# Antibody substitutions against UPF0342 protein Gferi_26900

The binder covers a mostly helical surface of Gferi_26900, a UPF0342 protein from Geosporobacter, where hydrophobic side chains lie among glutamines and charged residues. All structures and binding effects here are computed estimates, not measurements.

Target, possibly one domain of the protein: MNIHDYAHQLAKALKNSDEFRQYKRLQAEVQKTPQLKQMIDDFHKRQIELQAAQLSGQTLDQSKTEQIQKLYEVIAKDPMAAEFLHAEIRFSQLIGDVYKIIGEAVDMKDMFS

Starting antibody Fv: VH: QVQLVQSGAEVKKPGSSVKVSCKASGGTLSSYVISWVRQAPGQGLEWMGWIIPMFGDTNYAQKFQGRVIITADESSNTAYMELNSLKSEDTAVYYCAKSYLLYFVGGGGGGLHIFDIWGQGTMVTVSS VL: DIVLTQTPLSLPVSLGDQASISCRSSQSLLFFGGGTNLHWYLQKPGQSPKLLIYKVSNRYSGVPDRFSGSGSGTDFTLKISRVEAEDLGVYFCSQDLFSDDITFGAGTKLELK

Computed backbone of the complex, before any changes:
């Protein structure tokens, strides 16, 4: 069995995971609710902007961090939005776990240091 | 603006359990990640685990797996850390600390634990 | 576990001195796509720790500009351009590269000669 066969098996396992299935189910529900989708899209946009500032070495504006926190609190009051964000976090953690396993096995951190 | 207020000092016997509380004021606990960090006398800081109160998800440091239970009660805006089977080496100041719940869309599990607000600490003494 | 080694463990100074504290990681703290997850805290005598600098070089709100952080990969430095009495205490570096492996350095005590 070659490396491509194992990669396809991993992809299949990820696609069949409870985390991915729940994430995709809730994503579809969010897309049916335009106001909810708009709120979540705005939250994601602000997170991406904050990440870009951190990567560029800019001093982070604490007031913008607090604004993102307030938006999160508003979104999380909606039960569907809270469920979706939870599923998204759990799937992101699963991907992080896979990355950790691969990175530790092949010392990828040494390749980039 | 946000404050974390912890329960008072405790003296315990070996083999018993302790449960420390951490109440948030000026903010909503469910919008944070809450970590527990301890400091033995004259020693450094040791992370024990975290909780995402909104969802109840937890993660524990391997050293404490099976002995620590971290919980949260949204109605009282309070997080708890319970440490079981206490030993004399568990004598320490126990802190709760918060970070914002931030994550990268589509992957990557790091970067959630920038502890911007800390509780005042709770001294737990385990005497033989 | 990722080990953080701080040097020196004790740093005697006079008020007005420049101070430099080193933190070295057992592994690269560079996260693919996410920046560098190295942070600094100050614990003044009898107090809980307080955030000074996050993600290598970003000063937390209210932290004076005499504090600066630098470094990359495995080697990081906290500098204080002119030490004041309020700066005395123990400085800790920390890393949160993975969500199940959060660690701190042993601390550097900044104290008067």
């Amino acid at each position: 069995m070659n490396i491509h066969d194992y990669a396809h098996q991993l992809a299949k396992a990820l696609k069949n995971s409870d985390e991915f299935r729940q994430y995709k189910r809730l994503q579809a529900e969010v897309q049916k609710t335009p106001q909810l989708k708009q709120m979540i899209d705005d939250f994601h946009k602000r997170q991406i902007e904050l990440q870009a500032a951190q990567l560029s070495g800019q001093t982070l504006d604490q007031s913008k961090t607090e604004q993102i926190q307030k938006l999160y609190e508003v979104i999380a009051k909606d039960p569907m939005a809270a469920e979706f964000l939870h599923a998204e976090i759990r799937f992101s953690q699963l991907i992080g776990d896979v990355y950790k396993i691969i990175g530790e096995a092949v010392d990828m951190k040494d390749m980039f240091s | 603006q946000v404050q974390l207020v912890q329960s008072g000092a405790e003296v315990k016997k070996p083999g018993s359990s302790v449960k420390v509380s951490c109440k948030a004021s000026g903010g909503t606990l469910s919008s944070y990640v809450i970590s527990w960090v301890r400091q033995a006398p004259g020693q450094g800081l040791e992370w024990m685990g975290w909780i995402i109160p909104m969802f109840g998800d937890t993660n524990y440091a391997q050293k404490f797996q099976g002995r620590v239970i971290i919980t949260a009660d949204e109605s009282s805006n309070t997080a708890y850390m319970e440490l079981n089977s206490l030993k004399s080496e568990d004598t320490a100041v126990y802190y709760c600390a918060k970070s914002y719940l931030l994550y990268f869309v589509g992957g990557g599990g790091g970067g959630l634990h920038i502890f911007d607000i800390w509780g005042q600490g709770t001294m737990v003494t385990v005497s033989s | 576990d990722i080990v953080l080694t701080q040097t020196p463990l004790s740093l005697p100074v006079s008020l007005g001195d420049q101070a430099s504290i080193s933190c070295r990681s057992s592994q690269s703290l560079l996260f693919f796509g996410g920046g560098t997850n190295l942070h600094w805290y100050l614990q003044k005598p009898g107090q809980s720790p307080k955030l000074l600098i996050y993600k290598v070089s970003n000063r937390y709100s209210g932290v004076p500009d005499r504090f600066s952080g630098s470094g990359s990969g495995t080697d990081f430095t906290l500098k204080i351009s002119r030490v004041e009495a309020e700066d005395l205490g123990v400085y800790f570096c920390s890393q949160d590269l993975f969500s199940d492996d959060i660690t701190f350095g042993a601390g550097t005590k900044l104290e008067l000669k």

H: and L: mark the binder's heavy and light chains, each numbered sequentially from its first residue. Unprefixed residues belong to the target. Each mutant is built on, and compared with, the best design so far.

## H:D57L and L:K55M

Do H:D57L and L:K55M hurt binding?

Prediction: Yes, severely. H:D57 in CDR-H2 hydrogen-bonds to H86, and L:K55 in CDR-L2 to Q54. Hydrophobic replacements cannot supply those bonds, a plausible cause, but the mutant cannot be placed reliably on the target. The starting design stays.

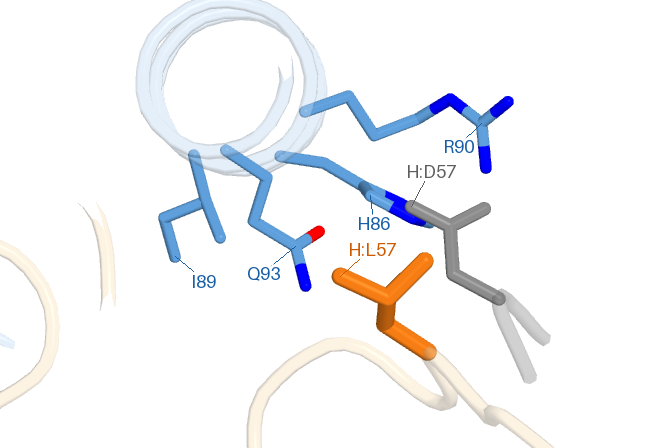
H:D57L near H86, I89, R90 and Q93, with the old side chain gray, the new one orange and target residues blue. In every panel, a dashed line is a polar contact in that particular model; only those that persist from model to model count as bonds in the text.

## H:D57S and H:G106Y

After H:D57S and H:G106Y, does the antibody bind more or less avidly?

Prediction: Less avidly, it seems. Serine is polar but uncharged, and may be too short to reach H86. Tyrosine adds bulk at a CDR-H3 glycine that has no stable target contact. The pose is again uncertain, so either could be responsible, and neither is kept.

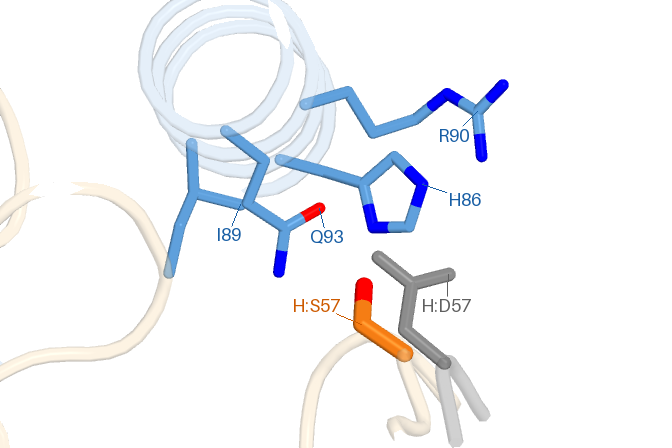
H:D57S near H86, I89, R90 and Q93.

## H:Y103F and L:S99Y

What do H:Y103F and L:S99Y do to binding?

Prediction: They enhance it. In CDR-L3, tyrosine replaces an unengaged serine, lying against Q93 and D97 and hydrogen-bonding to D97. In CDR-H3, H:F103 gives up the tyrosine's bond to E88 and contact with F43, but keeps I89 and gains a backbone hydrogen bond to Q47. The new light-chain reach may outweigh the losses, though neither substitution is tested alone. Both carry forward.

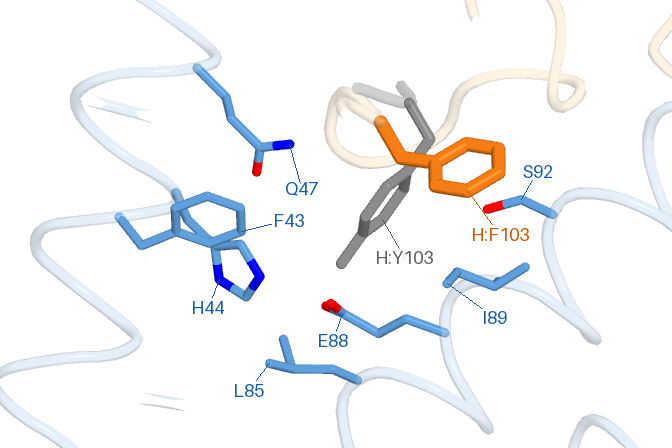
H:Y103F near F43, Q47, E88 and I89.

## H:F55V and L:K55L

Do H:F55V and L:K55L weaken binding?

Prediction: Yes, greatly. The H:F55 ring in CDR-H2 spans A82, H86 and I89, whereas valine reaches only H86, and nearby H:D57 loses its hydrogen bond. L:L55 merely grazes Q54, which lysine bonded to. Both losses could contribute, and the mutant is discarded.

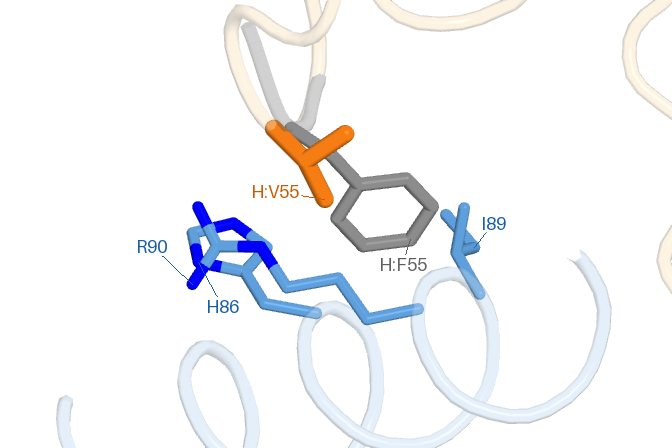
H:F55V near H86, I89 and R90, with the old binder overlaid on the new pose.

## H:L101K, H:F103A and H:F104L

With H:L101K, H:F103A and H:F104L, is binding tighter or looser?

Prediction: Apparently neither. In CDR-H3, lysine loses leucine's backbone bond to Q69 and its packing with Y72 and I89, and alanine hardly reaches Q47. H:L104 meets I89, where phenylalanine met Q51, perhaps compensating. The best design so far is unchanged.

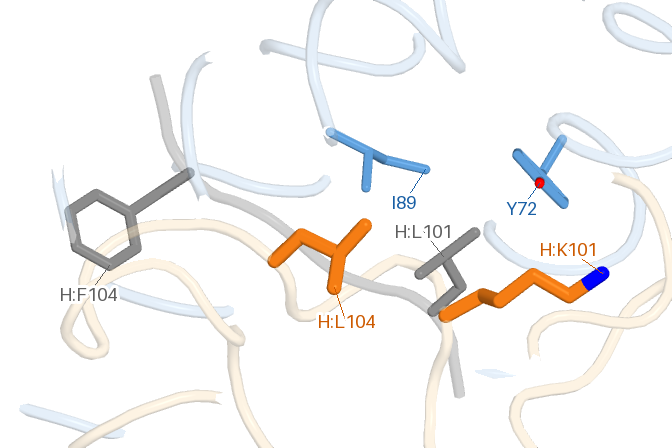
H:F104L and H:L101K near Y72 and I89, with the old binder overlaid on the new pose.

## H:M54L and L:D100E

How do H:M54L and L:D100E affect binding?

Prediction: They impair it badly. Leucine preserves methionine's CDR-H2 contacts with Y72 and A76. In CDR-L3, however, the longer glutamate loses aspartate's salt bridge to K100 and sits near the like-charged E104, while L:Y99 lets go of D97. This suggests the light-chain substitution is the costlier one. Neither is retained.

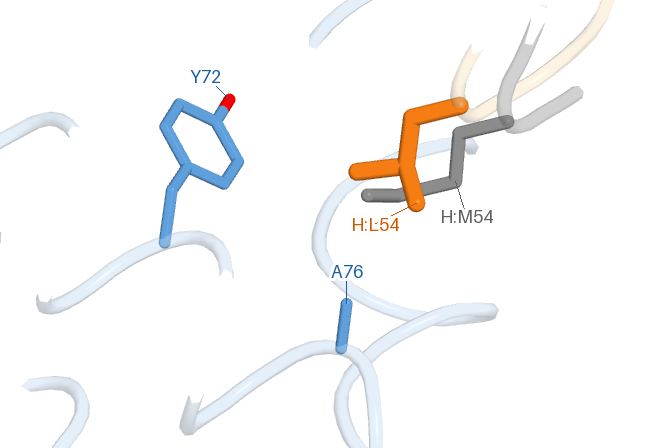
H:M54L beside Y72 and A76.

## H:Y100N and L:F98G

Do H:Y100N and L:F98G harm binding?

Prediction: Yes. Asparagine in CDR-H3 still meets Q69, but glycine in CDR-L3 removes the ring resting against K100. The antibody shifts and L:Y99 loses its bond to D97. New light-chain contacts with G96, K100 and E104 apparently do not compensate, and the pair is dropped.

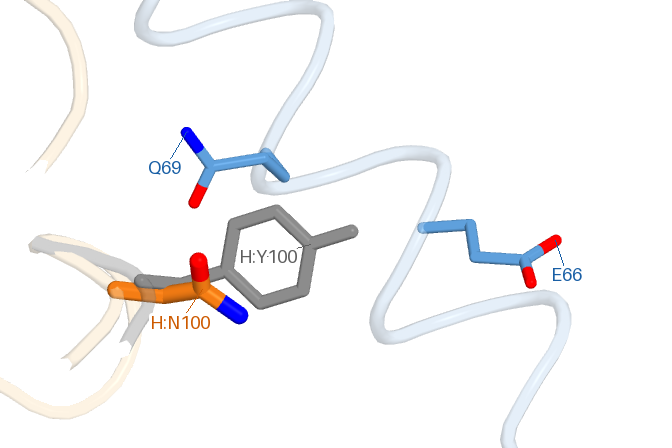
H:Y100N near E66 and Q69.

## H:T28S, H:L112P and L:G35A

After H:T28S, H:L112P and L:G35A, does the antibody hold on more or less tightly?

Prediction: More tightly, it seems. H:S28 in CDR-H1 gains a hydrogen bond to E73. Neither H:P112 in CDR-H3 nor L:A35 in CDR-L1 makes steady contact, though both could restrict loop flexibility. The pose moves, bringing H:F55 against L85 and H:L102 against L50, while L:K55 loses its packing with Q54. The credit cannot be divided, and all three carry forward.

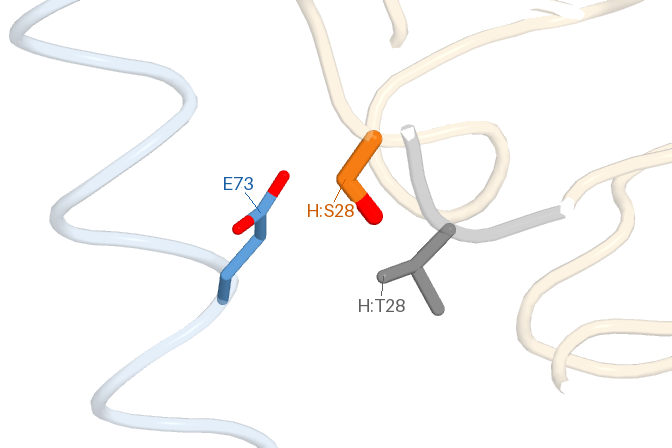
H:T28S beside E73.

## H:L101P and L:L30R

What do H:L101P and L:L30R do to binding?

Prediction: They leave it about the same. Proline, which has no backbone NH, loses leucine's bond to Q69 and contact with Y72. In CDR-L1, arginine keeps the old contact with target F112 and adds a hydrogen bond to its backbone. Gain and loss may cancel, and the best design so far stands.

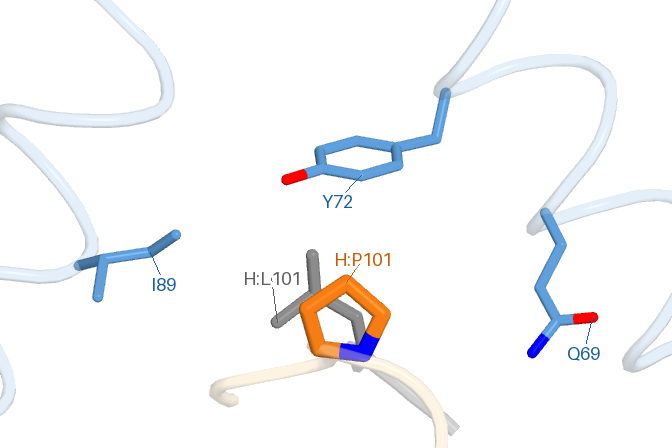
H:L101P near Q69, Y72 and I89.

## H:Y100F and L:Y99W

Do H:Y100F and L:Y99W hurt binding?

Prediction: Yes. Both positions stay aromatic but lose a hydroxyl. H:F100 keeps T65 but no longer bonds to E66, and L:W99 keeps Q93 but releases D97. The tyrosines probably suit these sites because they can both pack and donate a hydrogen bond to a carboxylate. Both tyrosines stay.

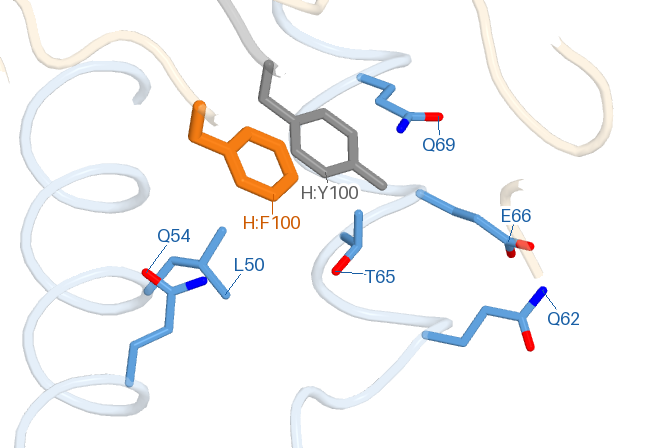
H:Y100F near T65, E66 and Q69.

## H:M54W, L:S28Y and L:R59Y

With H:M54W, L:S28Y and L:R59Y, does binding strengthen or weaken?

Prediction: Neither, apparently. Tryptophan extends beyond Y72 and A76 to I75, A82 and L85. L:Y28 in CDR-L1 reaches F112, while L:Y59 in CDR-L2 only brushes T59, as arginine did. H:L102 leaves L50. There seems to be room for larger rings, but the added contact brings no net benefit and none is adopted.

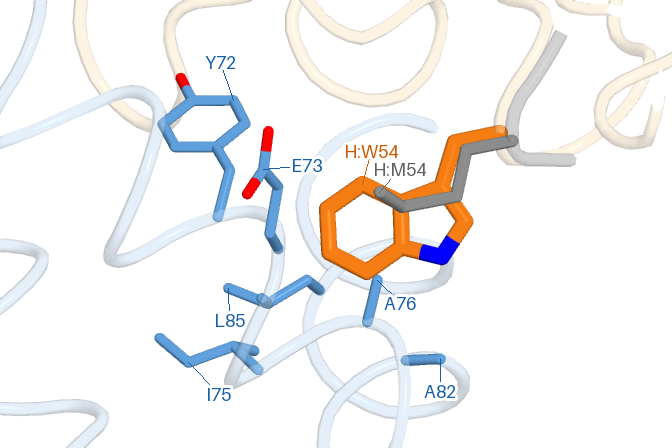
H:M54W near Y72, I75, A76, A82 and L85.

## H:G108K, H:G110S and L:D100E

How does binding respond to H:G108K, H:G110S and L:D100E?

Prediction: It falls sharply. The CDR-H3 replacements make little or no contact, much like the glycines before them. Glutamate again fails to bridge to K100. The pose shifts, pulling L:F31 and L:F32 off target Y99 and L:F98 off K100. A second large loss involving L:D100E suggests that side-chain length matters here, although the glycine substitutions may contribute. All are rejected.

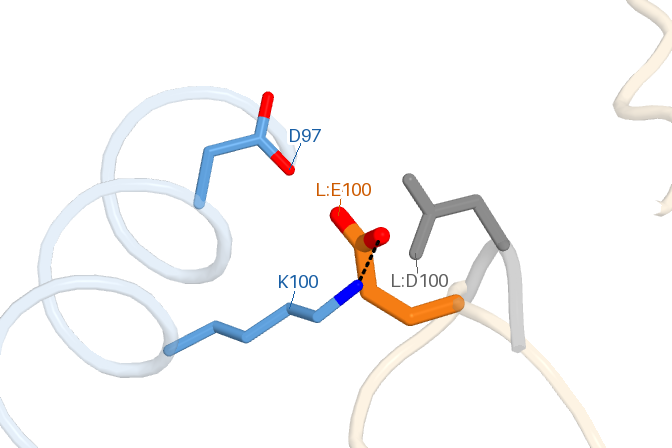
L:D100E near D97 and K100.

## H:S30R and H:I114G

Do H:S30R and H:I114G reduce binding?

Prediction: No, they help. Arginine in CDR-H1 only skims A76, and CDR-H3 position 114 has no steady contact before or after. H:L101 regains I89 while H:L102 leaves L50. These contacts do not really explain the gain. The mutant becomes the best design so far.

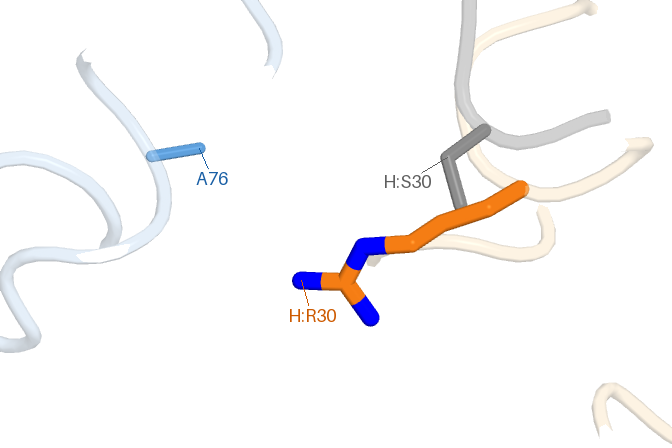
H:S30R beside A76.

## H:L101F and L:D100S

After H:L101F and L:D100S, is binding more or less avid?

Prediction: Less avid, it seems. Phenylalanine loses leucine's bond to Q69 and packing with Y72 and I89. Serine trades the K100 salt bridge for a hydrogen bond to D97, which L:Y99 releases. Relieving the repulsion between L:D100 and D97 is apparently not enough, even with new bonds elsewhere to Q54 and E104. Neither substitution is kept.

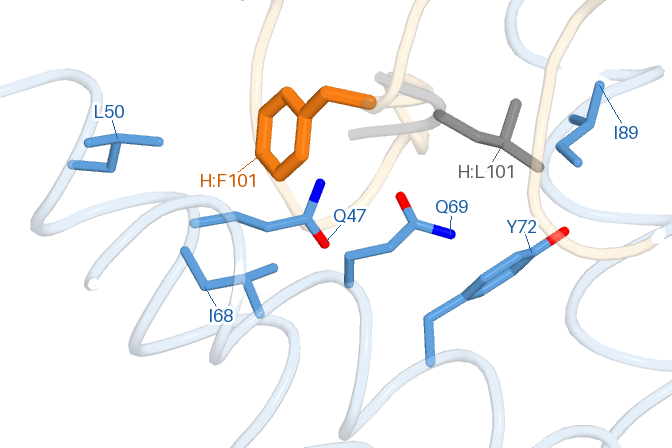
H:L101F near Q69, Y72 and I89.

## H:Y100N and L:F98G on the updated design

What do H:Y100N and L:F98G do to binding in this background?

Prediction: They impair it. H:Y100 now lies along T65, E66 and Q69 and bonds to E66, while L:F98 rests against target Y99 and K100. Their small replacements make only glancing contacts. As before, the pose shifts and L:Y99 loses D97, suggesting that one or both rings help seat the antibody. The pair is set aside.

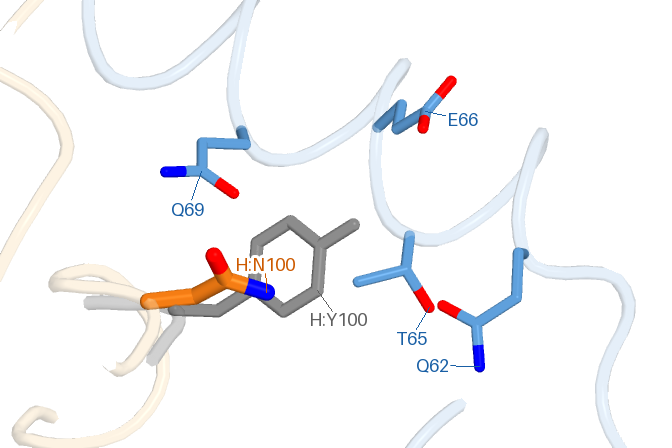
H:Y100N near Q62, T65, E66 and Q69.

## H:D57N and H:L101F

Do H:D57N and H:L101F hurt binding?

Prediction: Yes, drastically. This time phenylalanine preserves leucine's contacts with Q69, Y72 and I89. Asparagine, though similar in size to aspartate, loses both the H86 hydrogen bond and the salt bridge H:D57 now makes with R90. The missing charge is the likelier cause, consistent with the leucine and serine mutants at this position. The mutant is discarded.

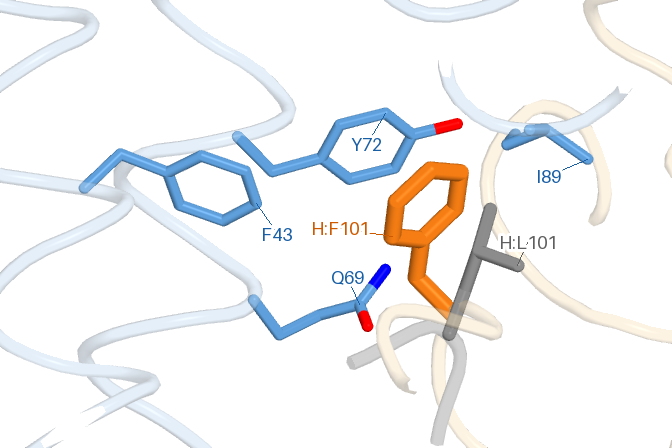
H:L101F near F43, Q69, Y72 and I89.

## H:F55L, H:F104V and L:Y60W

With H:F55L, H:F104V and L:Y60W, does the antibody bind better or worse?

Prediction: Much worse, it seems. Like valine earlier, H:L55 keeps H86 but loses A82 and I89. H:V104 settles against Q47, and L:W60 in CDR-L2 still touches Q62 without tyrosine's hydrogen bond. CDR-L3 also loses D97, and the K100 salt bridge passes from L:D100 to L:D101. The missing H:F55 ring is a plausible cause among several. None is kept.

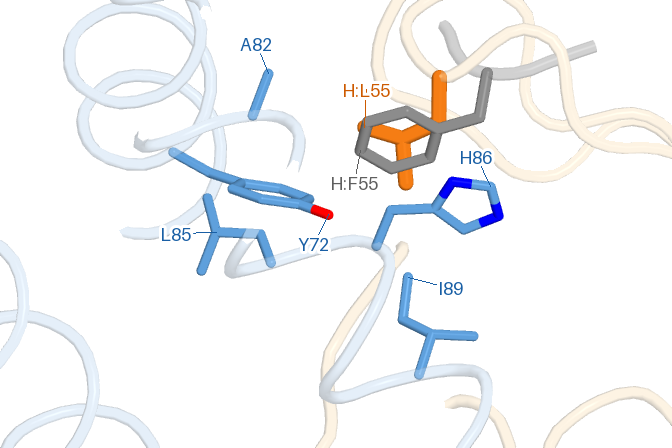
H:F55L near A82, H86 and I89.

## The final design

The best design overall carries H:T28S, H:S30R, H:Y103F, H:L112P, H:I114G, L:G35A and L:S99Y. It is predicted to bind far better than the start, with moderate confidence in the modelled interface.

Final sequence: VH: QVQLVQSGAEVKKPGSSVKVSCKASGGSLRSYVISWVRQAPGQGLEWMGWIIPMFGDTNYAQKFQGRVIITADESSNTAYMELNSLKSEDTAVYYCAKSYLLFFVGGGGGGPHGFDIWGQGTMVTVSS VL: DIVLTQTPLSLPVSLGDQASISCRSSQSLLFFGGATNLHWYLQKPGQSPKLLIYKVSNRYSGVPDRFSGSGSGTDFTLKISRVEAEDLGVYFCSQDLFYDDITFGAGTKLELK

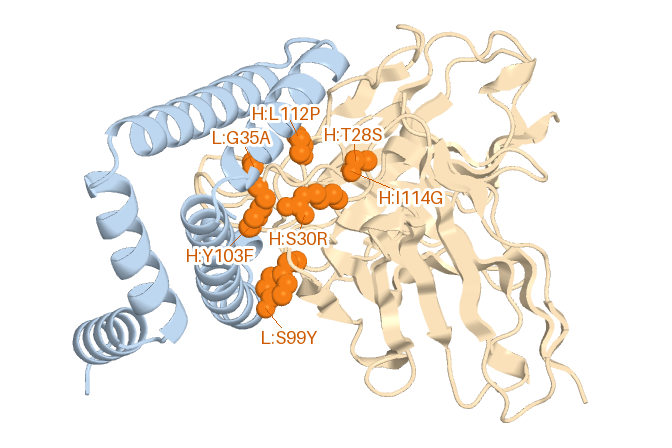
The final complex, with the target pale blue, the binder pale orange and side chains that differ from the start as orange spheres.

## What this target wants

Every mutant combines substitutions, so these preferences are inferences. In CDR-H2, the predictions favor a broad aromatic ring at H:55, covering A82, H86 and I89, and aspartate at H:57, facing H86 and R90. In CDR-L3, they favor aspartate at L:100 to pair with K100, beside phenylalanine at L:98 against target Y99 and K100.

Acidic target residues appear to suit hydroxyl-bearing side chains: H:Y100 meets E66, L:Y99 meets D97 and H:S31 meets E73. L:Y60 similarly bonds to Q62. Hydrophobic packing completes the interface, with H:M54 against Y72 and A76, H:L101 against Y72 and I89, H:L102 against F43 and I68, and H:P112 against L50. H:54 and H:101 seem more adaptable, each changing in at least one mutant with no net predicted cost.

The predictions argue against neutralizing H:D57, shrinking H:F55, lengthening or neutralizing L:D100, and stripping the rings or hydroxyls from the contacting aromatics discussed above. Hydrophobic replacements for L:K55 also appear only in poorly performing mutants. Extra contact alone does not guarantee a predicted gain, while loop substitutions that make little direct contact can accompany one.